# Reading a nanobody interface through its swaps

The target is a bacterial 4-fold beta flower protein, or possibly one domain of it.

Target sequence: MAQWLYNSSGQPVAFVSGGDKVFSHSGQFIGRLDKDEVWHGAYKGEVVQGDLFLYKNGKGSTMRGTPGTPGTPGIPGRPGTRGARGLPFGYSDVDLD

Starting nanobody, numbered sequentially along the chain: QVQLVESGGGLVQAGGSLRLSCAASGFTLSRNTMYWYRQAPGKEREWVAAISSGGVPPRYADSVKGRFTISRDNAKNTVYLQMNSLKPEDTAVYYCNVPRYSISRGGKNYWGQGTQVTVSA

Co-folded model of the target and the binder:
Amino acid sequence: MAQWLYNSSGQPVAFVSGGDKVFSHSGQFIGRLDKDEVWHGAYKGEVVQGDLFLYKNGKGSTMRGTPGTPGTPGIPGRPGTRGARGLPFGYSDVDLD
Amino acid sequence: QVQLVESGGGLVQAGGSLRLSCAASGFTLSRNTMYWYRQAPGKEREWVAAISSGGVPPRYADSVKGRFTISRDNAKNTVYLQMNSLKPEDTAVYYCNVPRYSISRGGKNYWGQGTQVTVSA
């Protein structure tokens, strides 16, 4: 079951596949969840308020071992934009370039 | 490219007011948290005020609460700091700061060049 993650403006930007793998809305692998944090070598962001995908400012560039990139899953239907929730202090939206 | 430009500093007598501006280019400021910091000569830079995106109330350092008000004009991509009841201890260079993050470039802290505020007794 896929879970969608949103930016602070309420746009659906990523989804969780298999309970632990985070992909961009277009299917690019971002990283794996360790609790609420997303890692792929480096910290990529974290889940805040249950479904916001944000970057904790000042987290640094600590590296972990980089596992192999999984194959792209079937991309789930993208939900509509929700209402903006505002950006909590200490966080930035993740720009997926 | 991301750029932040502060303006509105100057010389003012104690009890006076100034309004500082932080104009942003290269990104949409209303989707970001913006911080005002200040640094007096010989002191460490200290946080003053912060404003974030919709619904989140602004925050202030205790030393400026009730005197300073942070606000945003999204049409101008600009954040303001209204400084009232100024004191000589408010004398400092004031900076705006926007932390940002992208997957490909990592975390970046953007700073403006600063604007000098001098409060005479």

All structures and binding effects described here are computed, not measured.

## 1. Y101W

Problem: What does Y101W, in the binder's CDR3 loop, do?

Solution: It is predicted to be very harmful. Y101 lies against target K44, Y55 and V94 and makes a backbone hydrogen bond with target D95. With tryptophan, no reliable complex emerges, perhaps because the larger ring does not fit.

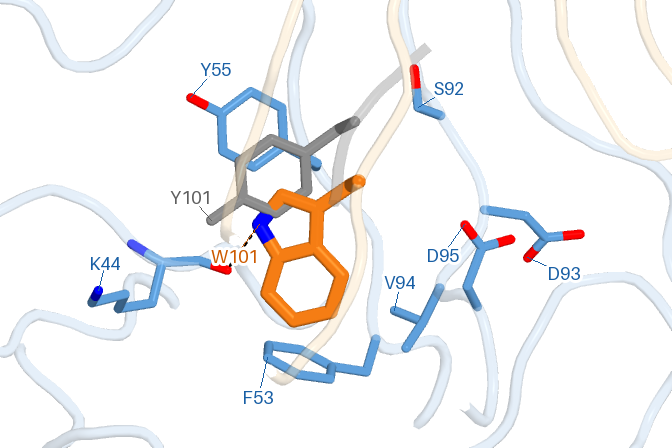
Y101W near target K44, Y55 and V94, with the old side chain gray, the new one orange and target residues blue. These views use one predicted model apiece and draw its polar contacts as dashes; the text goes by what most predictions agree on, which may be fewer bonds.

## 2. S52R

Problem: How does the CDR2 swap S52R fare?

Solution: Predicted affinity decreases sharply. S52 hydrogen-bonds to the target's L87 backbone and touches its F89. The variant has no dependable placement, suggesting that long, charged arginine needs more room than this spot offers.

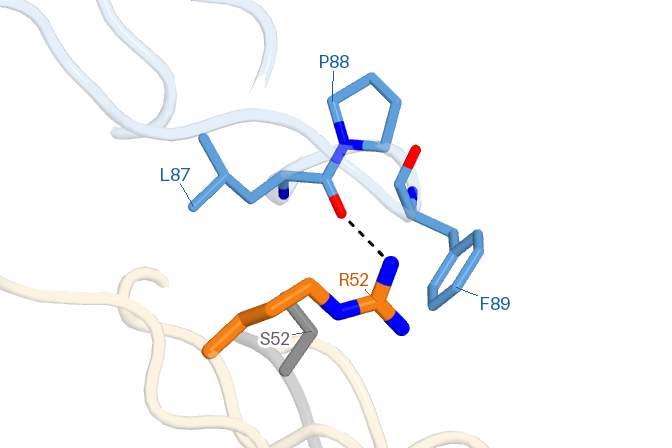
S52R beside target L87, P88 and F89.

## 3. S104A

Problem: What happens with S104A in CDR3?

Solution: The swap is predicted to be harmless but no improvement, so the start remains the running best. Serine hydrogen-bonds to target D97, which alanine only grazes. Those bonds seem dispensable.

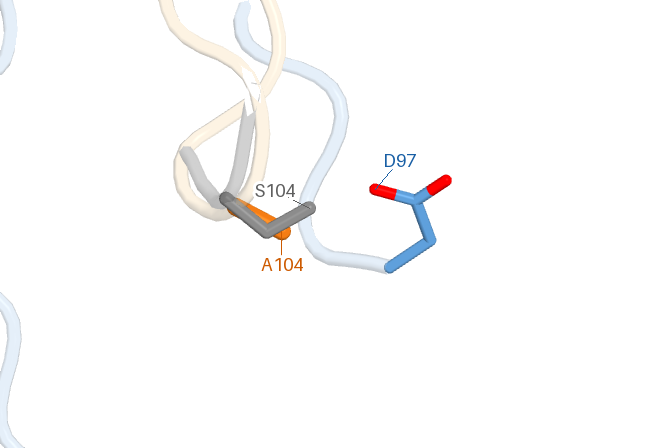
S104A beside target D97.

## 4. A50M, P99T, Y101R, R105Y

Problem: What comes of combining A50M, P99T, Y101R and R105Y?

Solution: Predicted affinity falls steeply. Originally, A50 touches target F89, P99 meets target N57 and S92, and R105 forms a salt bridge with target D97. These change along with the Y101 ring, so the unresolved pose cannot be blamed on one swap.

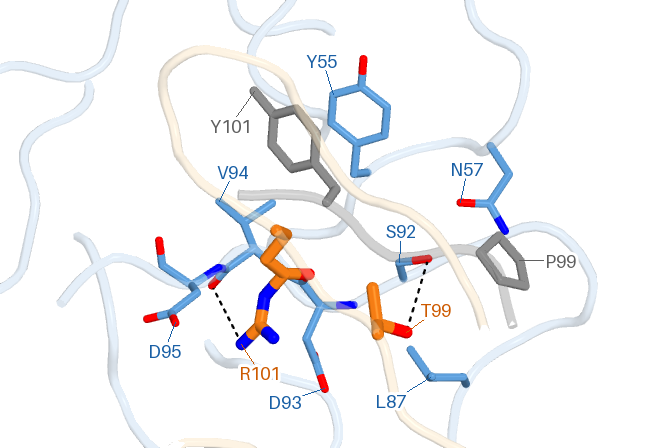
Y101R and P99T near target Y55, N57 and S92.

## 5. S53R, P99G, R105K, G107L

Problem: How do S53R, P99G, R105K and G107L perform together?

Solution: They are predicted to be very harmful, and the docking becomes uncertain. Lysine keeps the charge of R105, and G107 had no stable contact to lose. Possible causes include removing S53's hydrogen bond to the target's L87 backbone and loosening CDR3 with glycine.

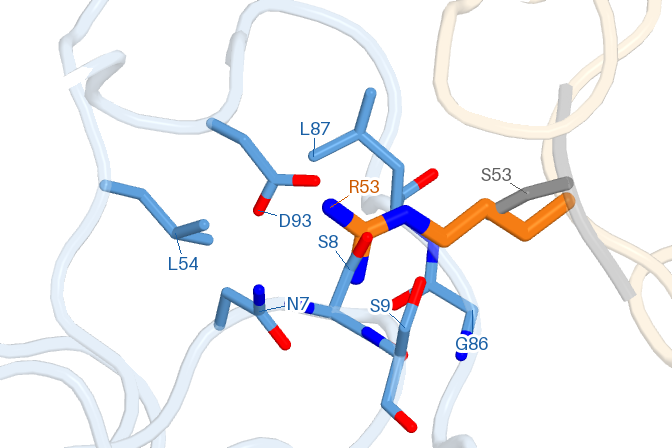
S53R, overlaid on the earlier pose, near target S8, G86 and L87.

## 6. Y101N

Problem: What is the effect of Y101N alone?

Solution: Predicted affinity decreases greatly, with no credible pose. Asparagine is polar like tyrosine's hydroxyl, but probably cannot replace the broad ring against target K44, Y55 and V94.

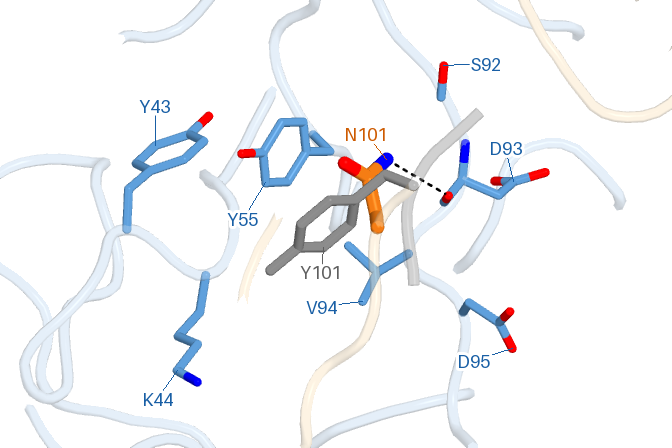
Y101N near target K44, Y55 and V94.

## 7. R31S, I51R, S52M, S102G

Problem: Where do R31S, I51R, S52M and S102G lead?

Solution: To a large decrease in predicted affinity and no settled complex. Binder R31, I51 and S102 only skim the target, whereas S52 sits against target L87 and F89. Methionine may crowd that spot, though this variant does not isolate it.

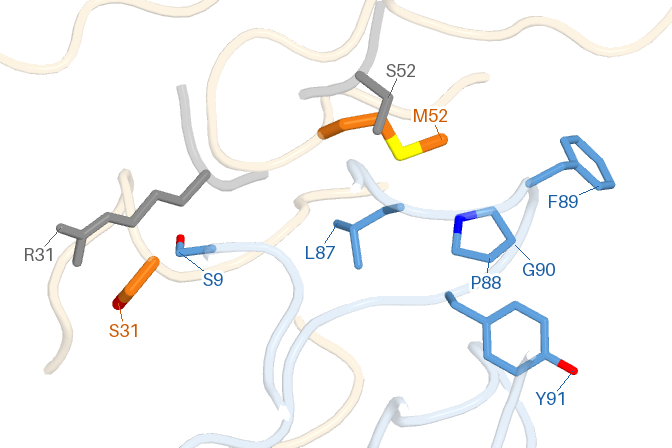
S52M and R31S near target S9, L87 and F89.

## 8. S52I, R59L, I103E

Problem: What follows from S52I, R59L and I103E?

Solution: The trio is predicted to be very harmful, leaving the pose undetermined. S52 and R59 both contact target F89, while I103 rests on target K44, V94 and L96. Glutamate may suit that largely greasy patch poorly, but enlarging S52 is also suspect.

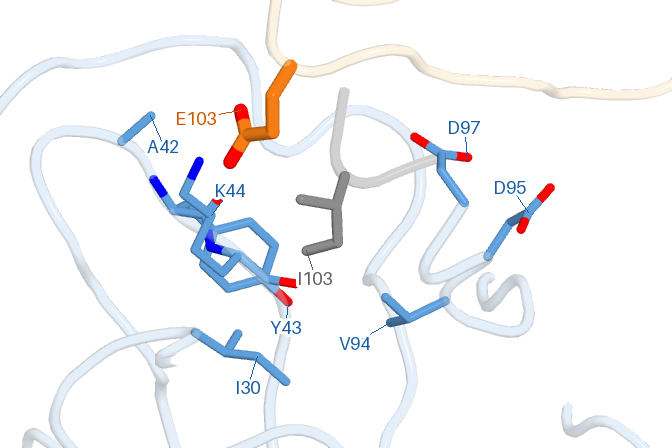
I103E, overlaid on the earlier pose, near target K44, V94 and D95.

## 9. Y101G

Problem: How does Y101G compare with the running best?

Solution: Predicted affinity drops steeply, and no trustworthy pose remains. Glycine could still form the backbone bond to target D95, so that bond is apparently insufficient without the ring's contacts and the firmer backbone.

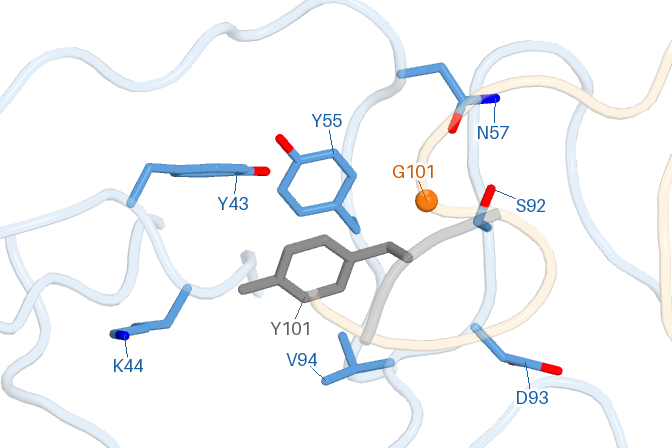
Y101G, overlaid on the earlier pose, near target K44, Y55 and V94.

## 10. V56E, I103L, G107E

Problem: What do V56E, I103L and G107E do together?

Solution: Predicted affinity increases, and all three carry forward in a new running best. L103 keeps isoleucine's contacts and also reaches target I30. E107, where glycine had no stable contact, hydrogen-bonds to target Y55 and the G58 backbone and lies along N57. E56 gives up valine's contacts with target G86 and F89. The CDR3 additions plausibly outweigh that loss, though their shares are unknown.

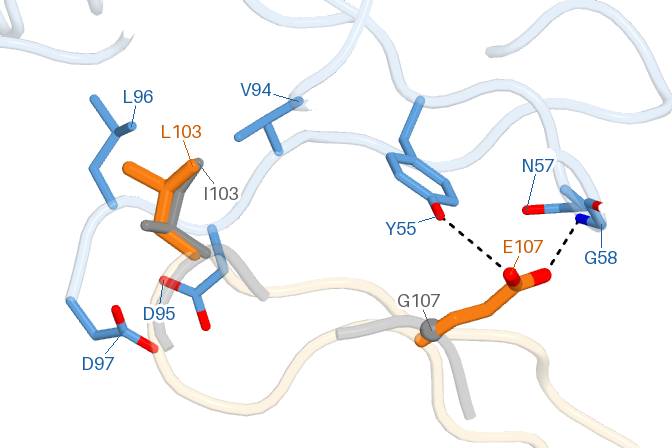
I103L and G107E near target Y55, G58, V94 and L96.

## 11. N32S, T33I, G54P, E56V

Problem: What changes with N32S, T33I, G54P and E56V?

Solution: Predicted affinity holds about steady, and the swaps are not kept. I33 adds contact with target L87, V56 returns to target F89, and binder Y35 gains a hydrogen bond to the target's G90 backbone. S32 stays peripheral and P54 loses a faint contact. More contact does not guarantee a better prediction.

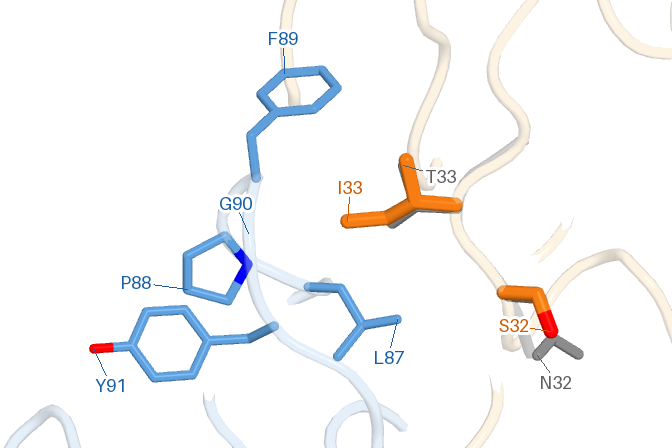
T33I and N32S near target L87 and F89.

## 12. A50L, I51L, Y101F, S102L

Problem: How does the binder respond to A50L, I51L, Y101F and S102L?

Solution: The set is predicted to be very harmful, with no convincing pose. It adds bulk beside target F89, removes Y101's hydroxyl and takes away the side chain of S102, which in the running best hydrogen-bonds to target D97. Any of these could matter.

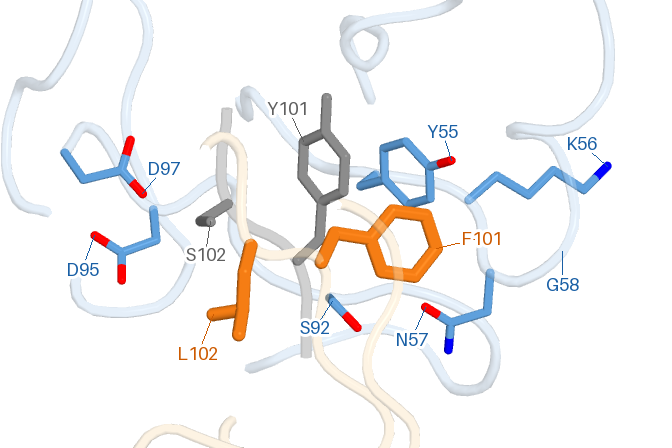
Y101F and S102L, overlaid on the earlier pose, near target Y55, D95 and D97.

## 13. Y35W, S52R, S53G, Y101H

Problem: What about Y35W, S52R, S53G and Y101H?

Solution: Predicted affinity decreases sharply and the placement is unclear. S52R, beside target F89, was already damaging alone. Losing S53's bond to target L87 or shrinking the ring at 101 may add to that, while Y35 had only brushed target G90.

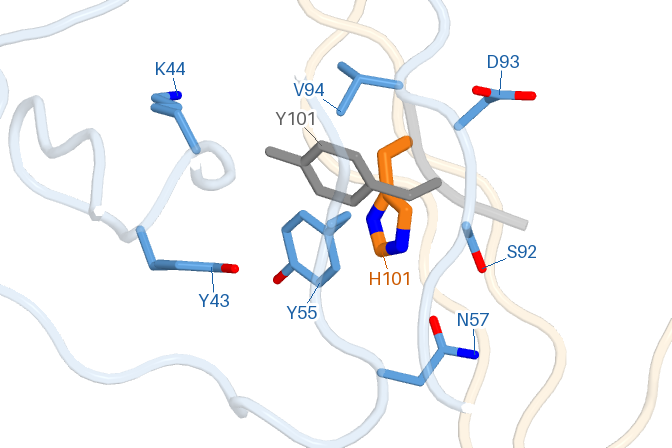
Y101H near target K44, Y55 and V94.

## 14. I51V, S52W, R59I

Problem: What results from the CDR2 swaps I51V, S52W and R59I?

Solution: They are predicted to be very harmful, yielding no reliable pose. S52 and R59 both rest against target F89, which I51 merely grazes. Tryptophan might seem a natural partner for phenylalanine, but the result again fits a shortage of space at 52.

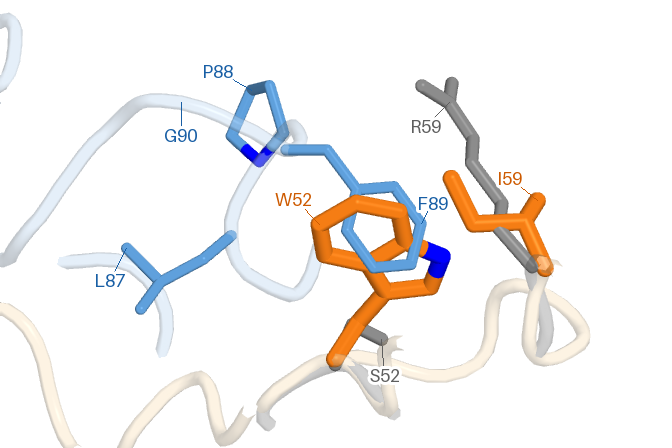
S52W and R59I, overlaid on the earlier pose, near target P88 and F89.

## 15. P99L

Problem: What does P99L do in CDR3?

Solution: It is predicted to be helpful and joins the running best. Like proline, leucine touches target N57 and hydrogen-bonds through its backbone to target S92. These unchanged contacts do not explain the gain.

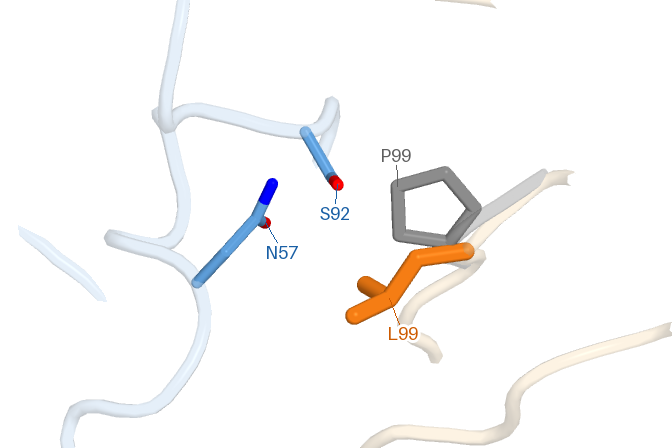
P99L beside target N57 and S92.

## 16. Y35F, R59Y, S102W, E107R

Problem: How do Y35F, R59Y, S102W and E107R fare?

Solution: Predicted affinity falls a long way, and the pose is unresolved. E107R reverses the charge of a residue bonded to target Y55 and G58, and arginine cannot accept hydrogen bonds as glutamate does. New rings beside target F89 and D95 could also be responsible.

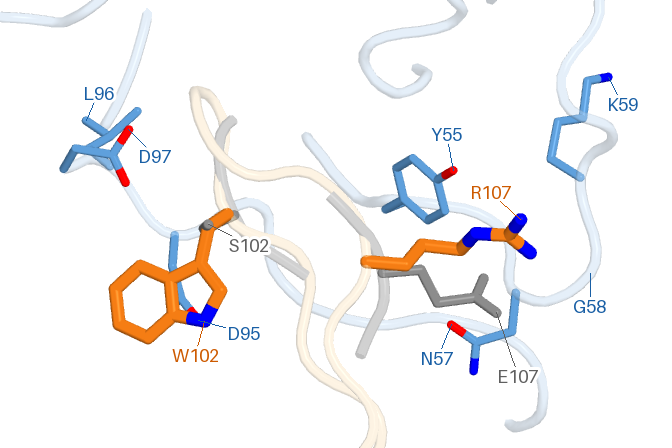
E107R and S102W near target Y55, G58 and D95.

## 17. R59L, Y101F, L103I

Problem: What is the outcome of R59L, Y101F and L103I?

Solution: Predicted affinity decreases greatly, although the complex still forms in the model. L59 stays against target F89. F101 keeps the ring contacts but loses the hydrogen bond that Y101 makes to the target's K44 backbone in the running best. I103 no longer reaches target I30. In CDR2, S52 loses its bond to target L87 while E56 gains one to target F89. The losses may add up, but none is isolated.

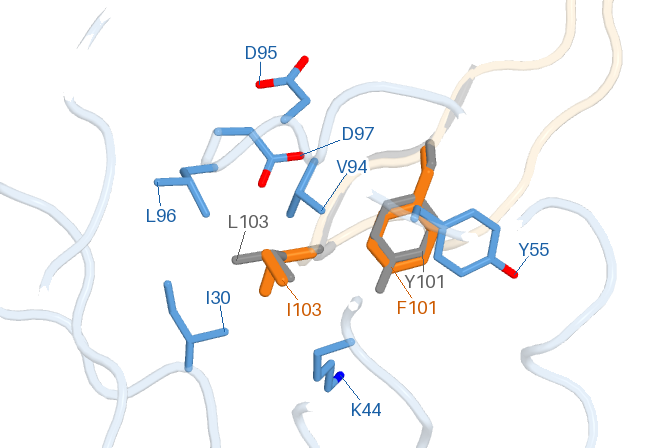
Y101F and L103I near target I30, K44, Y55 and V94.

## 18. L29V, R31T, T33N, L99P

Problem: What happens when the CDR1 swaps L29V, R31T and T33N accompany L99P?

Solution: The combination is predicted to be helpful and becomes the running best. Where threonine touched target F89, N33 lies against target L87 and hydrogen-bonds to the backbone of P88 and Y91. V29 and T31 remain peripheral, and P99 keeps leucine's contacts.

Binder E56 gains a bond to the target's F89 backbone, while bonds from binder S52, Y101 and E107 to target L87, K44 and Y55, respectively, disappear. Asparagine's amide, able to both donate and accept, is a plausible but unproven source of the gain.

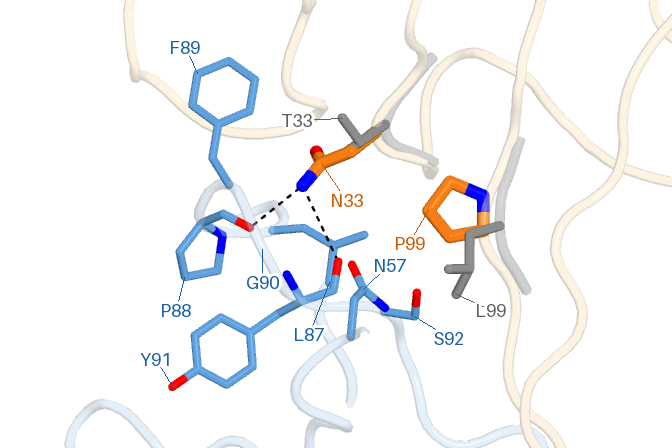
T33N and L99P near target N57, L87, P88 and Y91.

## 19. Y35S, S53M, E56L, Y101I

Problem: How does the variant with Y35S, S53M, E56L and Y101I perform?

Solution: It is predicted to be very harmful. M53 touches target S8, G86 and L87 but lacks serine's hydrogen bond, and L56 loses the bond to target F89. I101 trades target K44 for S92, and S35 loses its faint contacts. Binder S52 regains its bond to target L87, but P99 loses its own to target S92. Greasy contacts seem a poor replacement for the ring and polar bonds, though the causes cannot be separated.

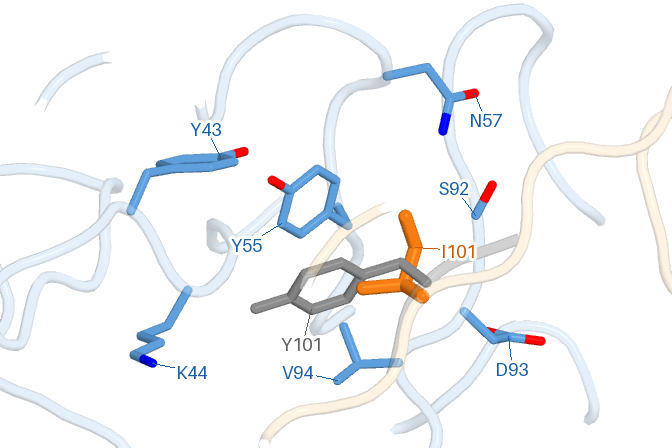
Y101I near target K44, Y55, S92 and V94.

## The resulting design

The overall best is variant 18, which differs from the start by L29V, R31T, T33N, V56E, I103L and G107E. Its predicted affinity is much higher, and its interface is modelled with confidence.

Final sequence: QVQLVESGGGLVQAGGSLRLSCAASGFTVSTNNMYWYRQAPGKEREWVAAISSGGEPPRYADSVKGRFTISRDNAKNTVYLQMNSLKPEDTAVYYCNVPRYSLSRGEKNYWGQGTQVTVSA

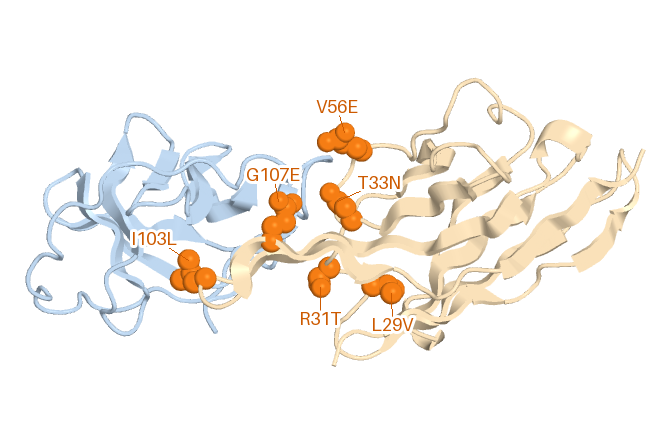
The final complex, with the target pale blue, the binder pale orange and side chains that differ from the start as orange spheres.

## What this target wants

In CDR3, the predictions favor tyrosine at 101 against target K44, Y55 and V94, and leucine at 103 against target I30, V94 and L96. Both pair through their backbones with target D95. Glutamate at 107, reaching target Y55, N57 and G58, also features in the improved designs. Position 99 accepts proline or leucine, and the serine at 104 appears optional.

Around target L87 to Y91, the predictions favor small residues at binder A50, S52 and S53, with R59 retained beside target F89. Polar N33 and E56 can bond to the target's exposed backbone.

The predictions argue most clearly against replacing Y101 or enlarging S52: every variant doing either fares far worse, including single swaps. Greasy replacements for R59, glutamate at 103 and arginine at 107 also look risky, though they appear only alongside other changes.